A nanobody against a Fusobacterium thioredoxin family protein

The surface this nanobody covered was a patchwork of helices and loops on a thioredoxin family protein from Fusobacterium. It included a cluster of aromatic and aliphatic side chains, a short acidic stretch and a polar loop.

Target sequence: MRGLEEIYLKGFGYDKYLGIASQDELEKLEELYKNIVISDEFVNKIKTINKKVSVLISVETWCPFARVFLTTLRKVNEINHIFDLSLITYGRGVSELAGYVKINEDDFVVPTAVFLDNNFSKLRVFNGFPEKYHKEDTLDTIDATRNYLKGKSVNDILEDILKIF

Starting nanobody: QVQLVESGGGLVQPGGSLRLSCAASGRIARIFSRLIMAWFRQAPGQGLEAVATISTDGSSTYYADSVKGRFTISRDNSKNTLYLQMNSLRAEDTAVYYCAARREDHKLFHYWGQGTLVTVSS

This is the structural model for those sequences.
């Protein structure tokens, strides 16, 4: 039995998982959905992808970063259904996933997503937010955070995760 | 599991004072001394605004112009707690106040509390 495949198969689908979200969280998700705009460049790229990737995501709807990530994936799949999603809690992410992505349990965050090929081999890990933000190199961290939480940084997310194609 | 929890919000008259606390628990408490901490706020119908930030050891602070001289951010790493002392409160300070944190080597404030409401009204 493959470890990542077993974790993936025991996760929940998108709709079932969002069944536990509060009304406030659902409203925040729909506001993001309305506000997020994928650039024409990425819309065109997404339309040309002709394969599916399995995505195992440790995620919580109370986390604003998780809401941005989930909404981005929803919008991608509406353009072209390329991502098959399996969602697990933060707790399962720490206990079951942290080792496979080589993240210390104390540093494990949501969302953490593992992109898997047809053999359930790891293609890419999305660790909380795009890799470009994993470096402190600017005095504008406040503005970057604010823009990210408004959904204005969606193309940075796409630039990161679409590298698998 | 929410691991940053704000408290101390409430109703206060203009010119009054409040002290907010943000207690870290769980895994965030174990890394608290490695986190740059901040207070953000969001007024009804408004966007998210940064209020103040504080370095990991408390030696460096930043304040939004709208609160300079009235608000003081502080931290106690032995108690894994962040504070905001708010003096000379005004109606425009009415907002939900959020505790947030980031690692020094990360660009984004990733860790968030659920917020505490402050209402400044006669």
């Amino acid at each position: 039995m493959r470890g990542l495949e077993e974790i993936y198969l025991k996760g929940f689908g998108y709709d079932k998982y969002l069944g536990i979200a509060s009304q406030d969280e659902l409203e925040k998700l729909e506001e993001l959905y309305k506000n997020i705009v994928i650039s024409d460049e990425f819309v065109n790229k997404i339309k040309t992808i002709n394969k599916k990737v399995s995505v195992l995501i440790s995620v919580e709807t109370w986390c604003p970063f998780a809401r941005v990530f989930l909404t981005t994936l929803r919008k991608v799949n509406e353009i072209n259904h390329i991502f098959d999603l399996s969602l697990i809690t933060y707790g399962r992410g720490v206990s079951e996933l942290a080792g496979y992505v080589k993240i210390n349990e104390d540093d494990f965050v949501v969302p953490t997503a593992v992109f898997l090929d047809n053999n359930f081999s790891k293609l890419r890990v999305f660790n909380g937010f795009p890799e470009k933000y994993h470096k402190e190199d600017t005095l504008d961290t406040i503005d970057a955070t604010r823009n990210y939480l408004k959904g204005k940084s969606v193309n940075d997310i796409l630039e990161d995760i679409l590298k698998i194609f | 599991q929410v691991q940053l929890v704000e408290s101390g919000g409430g109703l206060v008259q203009p010119g009054g004072s409040l002290r907010l606390s943000c207690a870290a628990s769980g895994r965030i408490a174990r890394i608290f001394s490695r986190l740059i901490m901040a207070w953000f706020r969001q007024a009804p119908g408004q966007g998210l605004e940064a209020v103040a930030t504080i370095s990991t050891d408390g030696s460096s602070t930043y304040y939004a112009d709208s609160v300079k001289g009235r608000f003081t951010i502080s931290r106690d790493n032995s108690k894994n707690t962040l504070y905001l002392q708010m003096n000379s409160l005004r109606a425009e300070d009415t907002a939900v106040y959020y505790c947030a944190a980031r690692r020094e080597d990360h660009k984004l404030f990733h860790y968030w509390g659920q917020g505490t409401l402050v209402t400044v009204s006669s």

All structures and binding effects here were computed rather than measured, and may be mistaken. Numbering runs sequentially along each chain, without an antibody scheme.

At the start, arginines in the binder's CDR1 and CDR3 faced the target's Glu105, Asp106 and Asp107. CDR3 also followed the target backbone from Tyr133 to Glu136 and covered the region around Phe65 and Phe129, while the framework leaned on target Pro64, Ile142 and Leu149. Each variant was made from, and compared with, the best design so far, called the baseline.

H106Q/K107S came out ahead in the prediction and became the baseline. Binder Gln106 kept the histidine's contact with target Phe129 but left His134. Binder Ser107 gave up the lysine's salt bridges to target Asp137 and Asp140, kept the backbone pairing with Tyr133, and added a hydrogen bond to the Lys135 backbone. A small polar residue may suit this loop, though the two replacements were not separated.

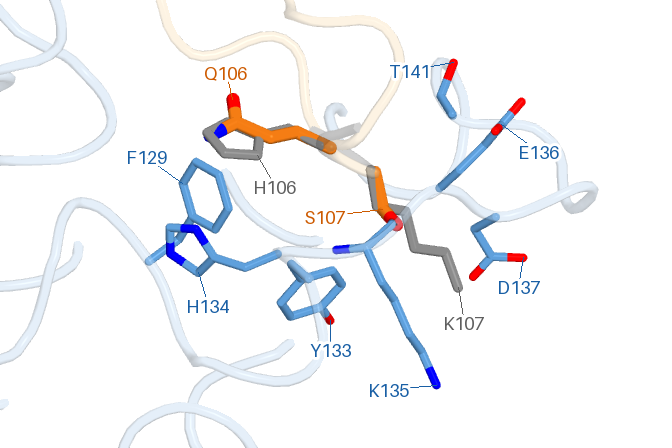
H106Q/K107S near target Phe129, Tyr133 and Lys135, with old side chains in gray, new ones in orange and target residues in blue. The close-ups each come from a single predicted structure, whose polar contacts are dashed; a bond that most other predictions lack is treated as absent in the text.

H110I finished about level, and the baseline stayed. Isoleucine lay against target Phe65, Val109, Gly128 and Phe129 as histidine had, but could not hydrogen-bond to the Val110 backbone. Nonpolar packing seemed sufficient here.

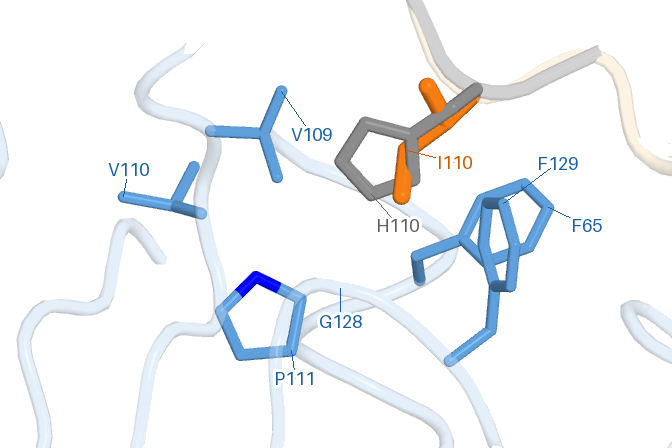
H110I beside target Phe65, Val109, Val110 and Phe129.

L108E came out far behind in the prediction. The binder's leucine had nestled among target Phe65, Phe129, Tyr133, Ala144, Thr145 and Tyr148, and with glutamate the nanobody could not be placed reliably. The cost of burying a charge in this largely hydrophobic pocket was the likely cause.

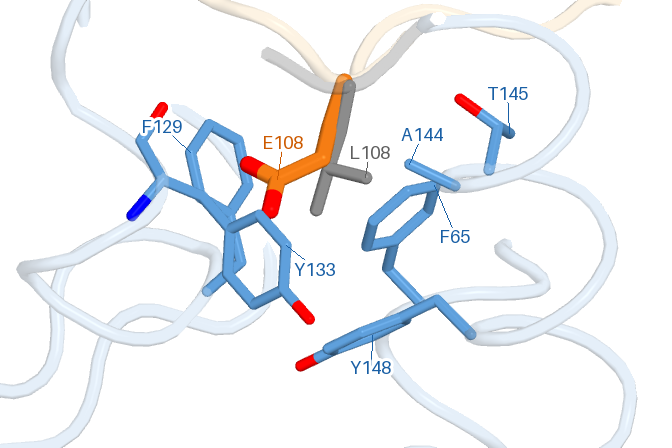
L108E laid onto the earlier design's pose, among target Phe65, Phe129, Tyr133 and Tyr148.

With S60N/S107K, the design fell far behind. Binder position 60 had no lasting contact before or after. The restored lysine formed a salt bridge with target Asp137 but lost serine's bond to the Lys135 backbone, and binder Leu108 slipped off target Thr145. The long side chain may have disturbed the seating of CDR3, although Asn60 could have contributed.

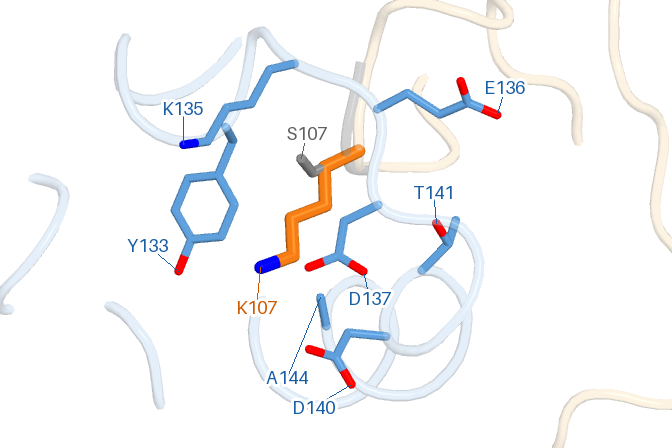
S107K beside target Tyr133, Lys135 and Asp137.

R30Y/L108Y ended far behind, with no dependable model of the complex. It removed the salt bridge from binder Arg30 to target Asp106 and put a larger, hydroxyl-bearing ring where leucine had filled the aromatic pocket. Either change might have been responsible.

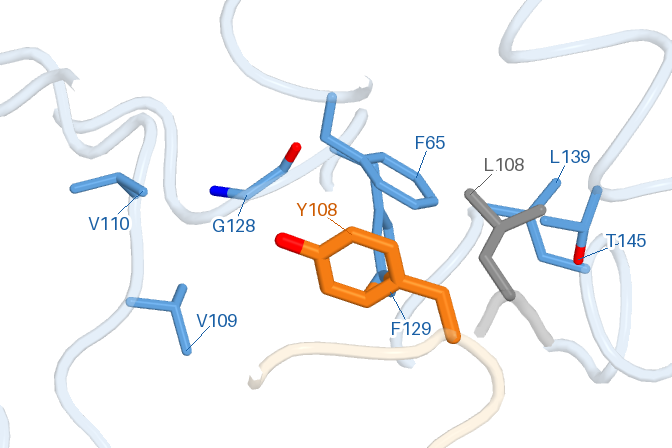
L108Y with target Phe65, Val109, Phe129 and Thr145.

The prediction put R103T/S107T behind the baseline. Binder Thr103 lost the arginine's salt bridge to target Asp107 and found no steady substitute. Binder Thr107 retained serine's bonds to target Tyr133 and Lys135, though its neighbour Leu108 left target Thr145. The missing charge pair looked the likelier cause.

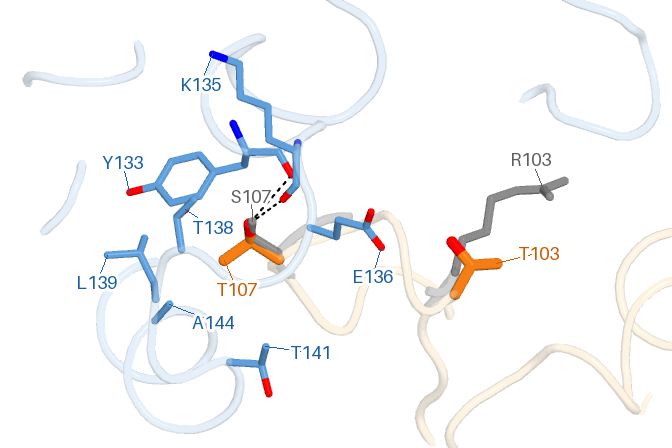
R103T/S107T with target Tyr133, Lys135 and Glu136.

R102N/L108W trailed far behind. Binder Arg102 had touched and hydrogen-bonded to target Thr141, and binder Leu108 had occupied the pocket, but the variant gave no trustworthy arrangement to compare. Tryptophan may have been too bulky, though its effect could not be separated from that of shortening residue 102.

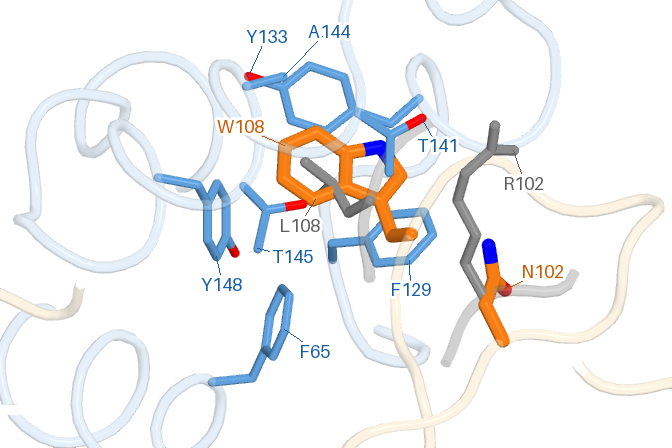
R102N/L108W with target Phe65, Phe129, Thr141 and Tyr148.

R102L/D105W came out far behind in the prediction. Binder Leu102 only grazed target Thr141 and offered no side-chain hydrogen bond. Binder Trp105 kept the aspartate's backbone pairing with target Glu136 but lost that with Lys135, and binder Gln114 left target Trp62. Exchanging two charged residues for hydrophobic ones probably suited this polar edge poorly.

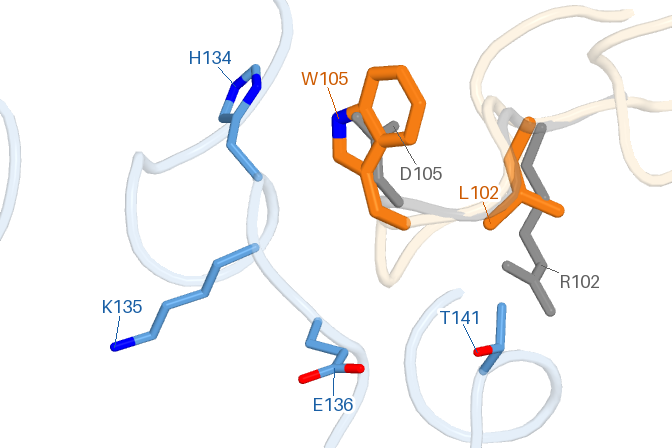
R102L/D105W near target Lys135, Glu136 and Thr141.

H110K landed far behind, and its bound position was left uncertain. The histidine had rested against target Phe65, Val109 and Phe129. Since isoleucine had been tolerated, placing a charge on that nonpolar surface was a more plausible problem than losing the ring or its hydrogen bond.

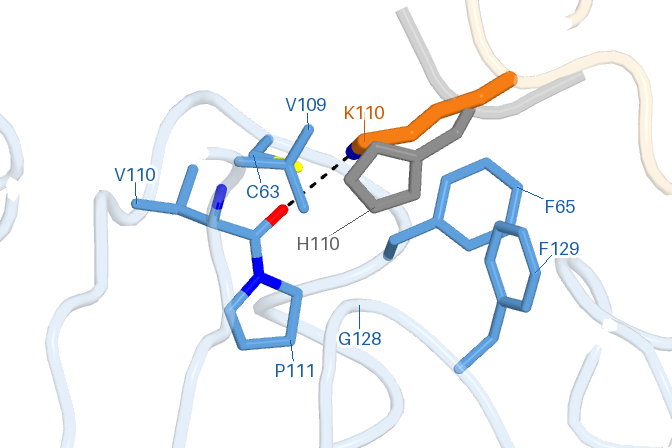
H110K with target Phe65, Val109, Val110 and Phe129.

For R102K the prediction was essentially unchanged, so the baseline stood. Lysine still lay against target Thr141, without arginine's hydrogen bond. Binder Arg103 gained packing against target Asp107, while binder Gln114 lost it against target Trp62. Either long, basic side chain apparently served.

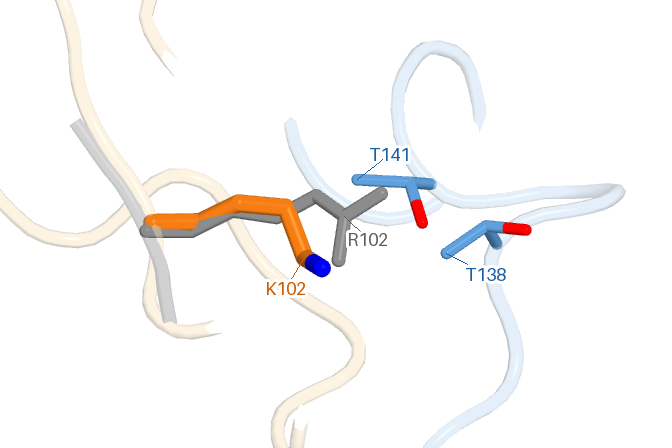
R102K beside target Thr138 and Thr141.

S107K/H110P came out far behind, yielding no credible bound structure. Lysine removed the hydroxyl that had bonded to the target's Lys135 backbone, and proline replaced the histidine lying against target Phe65 and Phe129. Proline also restricts the backbone and might have distorted CDR3, but neither replacement could be blamed alone.

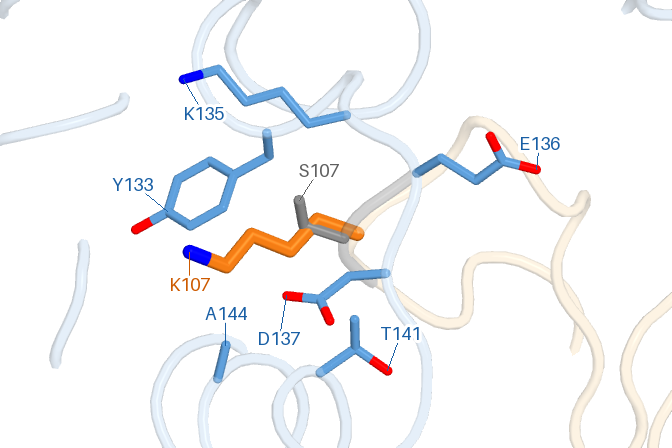
S107K with target Tyr133, Lys135, Asp137 and Ala144.

A29L/R102K moved ahead in the prediction, and both replacements were carried forward. Neither alanine nor leucine at binder position 29 held a steady target contact, and Lys102 again touched target Thr141 without a hydrogen bond. Elsewhere, binder Phe40 met target Ile142, and binder Ser107 rearranged its bonds to the target's Tyr133 and Lys135. Because R102K alone had been level, Leu29 or the combination seemed responsible, perhaps through loop shape; direct contacts did not explain it.

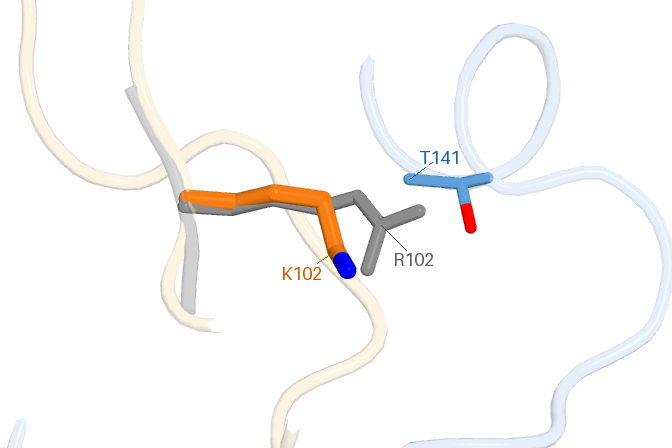
R102K next to target Thr141.

Q106E ran even with the new baseline and was not kept. Glutamate preserved the packing against target Phe129 but lost a hydrogen bond that glutamine by then made to His134, which suggested that this bond mattered little.

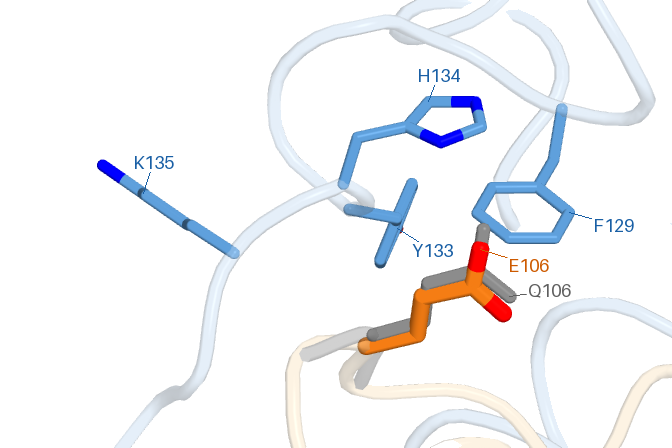
Q106E near target Phe129 and His134.

T61I made no appreciable difference to the prediction and was set aside. Neither side chain at this CDR2 position engaged the target steadily. Binder Ser107 lost its backbone pairing with target Lys135, and binder Trp112 its contact with target Thr145, at no evident cost.

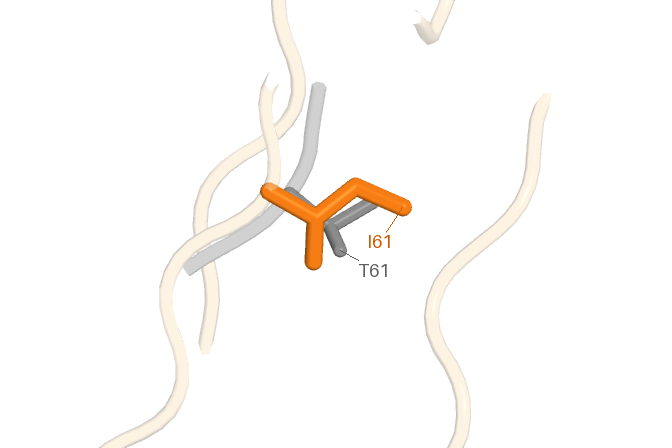
T61I, with no target residue close enough to be drawn.

T53L/D105H came out level, leaving the baseline in place. Leucine, like threonine, merely brushed target Ile142. Binder His105 kept the backbone pairing with target Glu136 and lost that with Lys135. Tryptophan had done the same, so that loss alone probably did not explain the result for R102L/D105W.

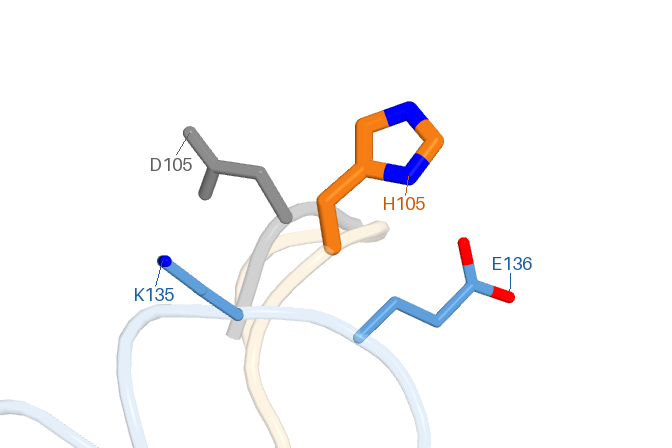
D105H beside target Lys135 and Glu136.

I28S came out ahead in the prediction and became the baseline. The isoleucine had made no consistent contact, whereas serine hydrogen-bonded to the backbone of target Glu105 and both touched and bonded to Asp106. Binder Gln1 also settled against target Tyr90 and Val109, although binder Arg27 lost its salt bridge to target Asp106. A small hydrogen-bond donor appeared to fit the acidic stretch better than a branched hydrocarbon.

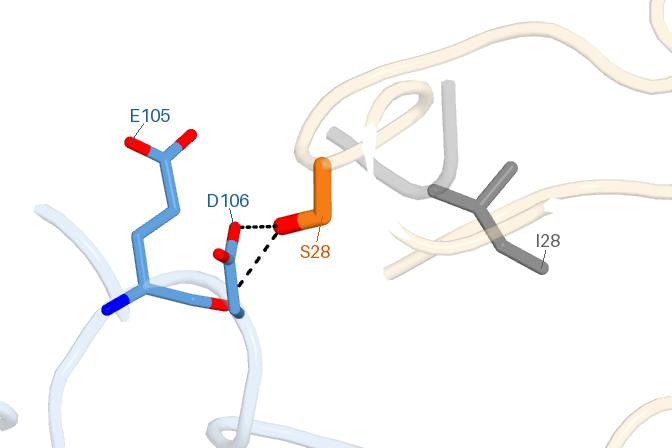
I28S beside target Glu105 and Asp106.

R103Y/D105K dropped far behind. Binder Arg103 had bonded to the target's Asp106 backbone and formed a salt bridge with Asp107; tyrosine managed only a hydrogen bond to the latter, which paired with binder Arg34 instead. Binder Lys105 held the backbone of target Lys135 but released Glu136. Losing the arginine was a plausible cause, as was reversing the charge at binder position 105.

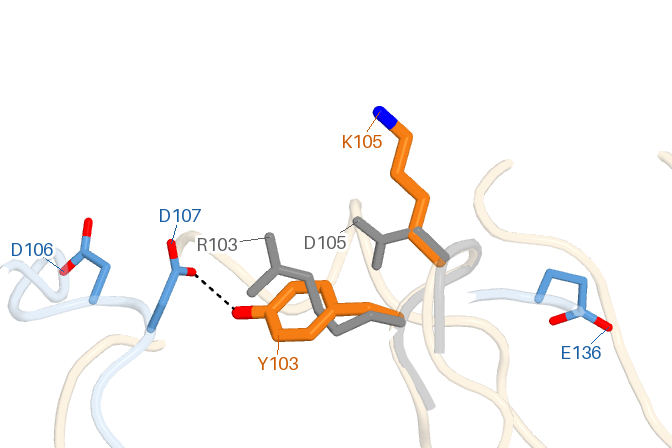
R103Y/D105K with target Asp106, Asp107 and Glu136.

S107T finished level and was not adopted. Threonine kept serine's bonds to target Tyr133 and added others to Lys135 and Thr141, while binder Leu108 lost touch with target Thr145. More hydrogen bonds thus brought no predicted gain. Although the baseline had changed, this also pointed to R103T as the costly half of R103T/S107T.

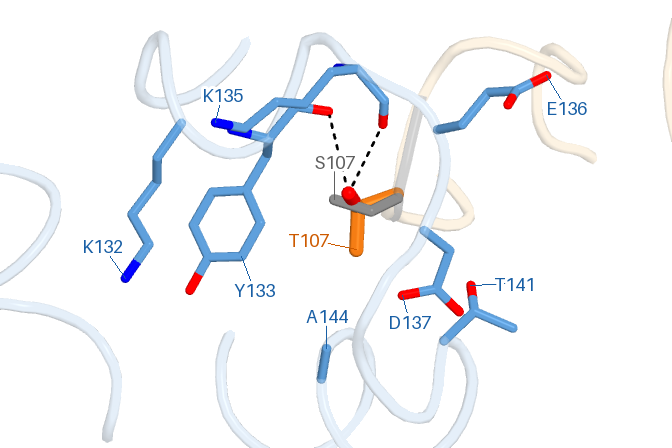
S107T among target Tyr133, Lys135, Asp137 and Thr141.

The best design overall carried I28S/A29L/R102K/H106Q/K107S. It came out far ahead of the start in the prediction, with a confidently modelled interface.

Final nanobody: QVQLVESGGGLVQPGGSLRLSCAASGRSLRIFSRLIMAWFRQAPGQGLEAVATISTDGSSTYYADSVKGRFTISRDNSKNTLYLQMNSLRAEDTAVYYCAAKREDQSLFHYWGQGTLVTVSS

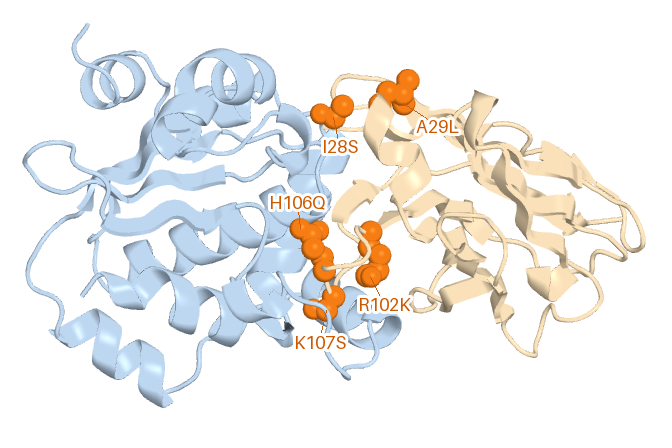
The whole final complex, with the target in pale blue, the binder in pale orange and side chains that differ from the start as orange spheres.

Against this target, the predictions favored an uncharged core in CDR3: leucine at binder position 108 in the pocket lined by target Phe65, Phe129, Tyr133 and Tyr148, with histidine or isoleucine at binder position 110. Along the target's polar loop, they favored backbone pairing from binder positions 105 and 107, with a small serine or threonine at 107. Glutamine or glutamate served at binder position 106, and arginine or lysine at 102. Facing the acidic stretch, the preferred binder had Arg103 and Ser28, retained Arg27 and Arg30, and carried Leu29 in a possibly indirect role. The clearest things to avoid in the binder were glutamate at 108 and lysine at 110. Large aromatics at 108, proline at 110, lysine at 107 and loss of the positive charge at 102 or 103 were also disfavored, though only tested alongside other replacements.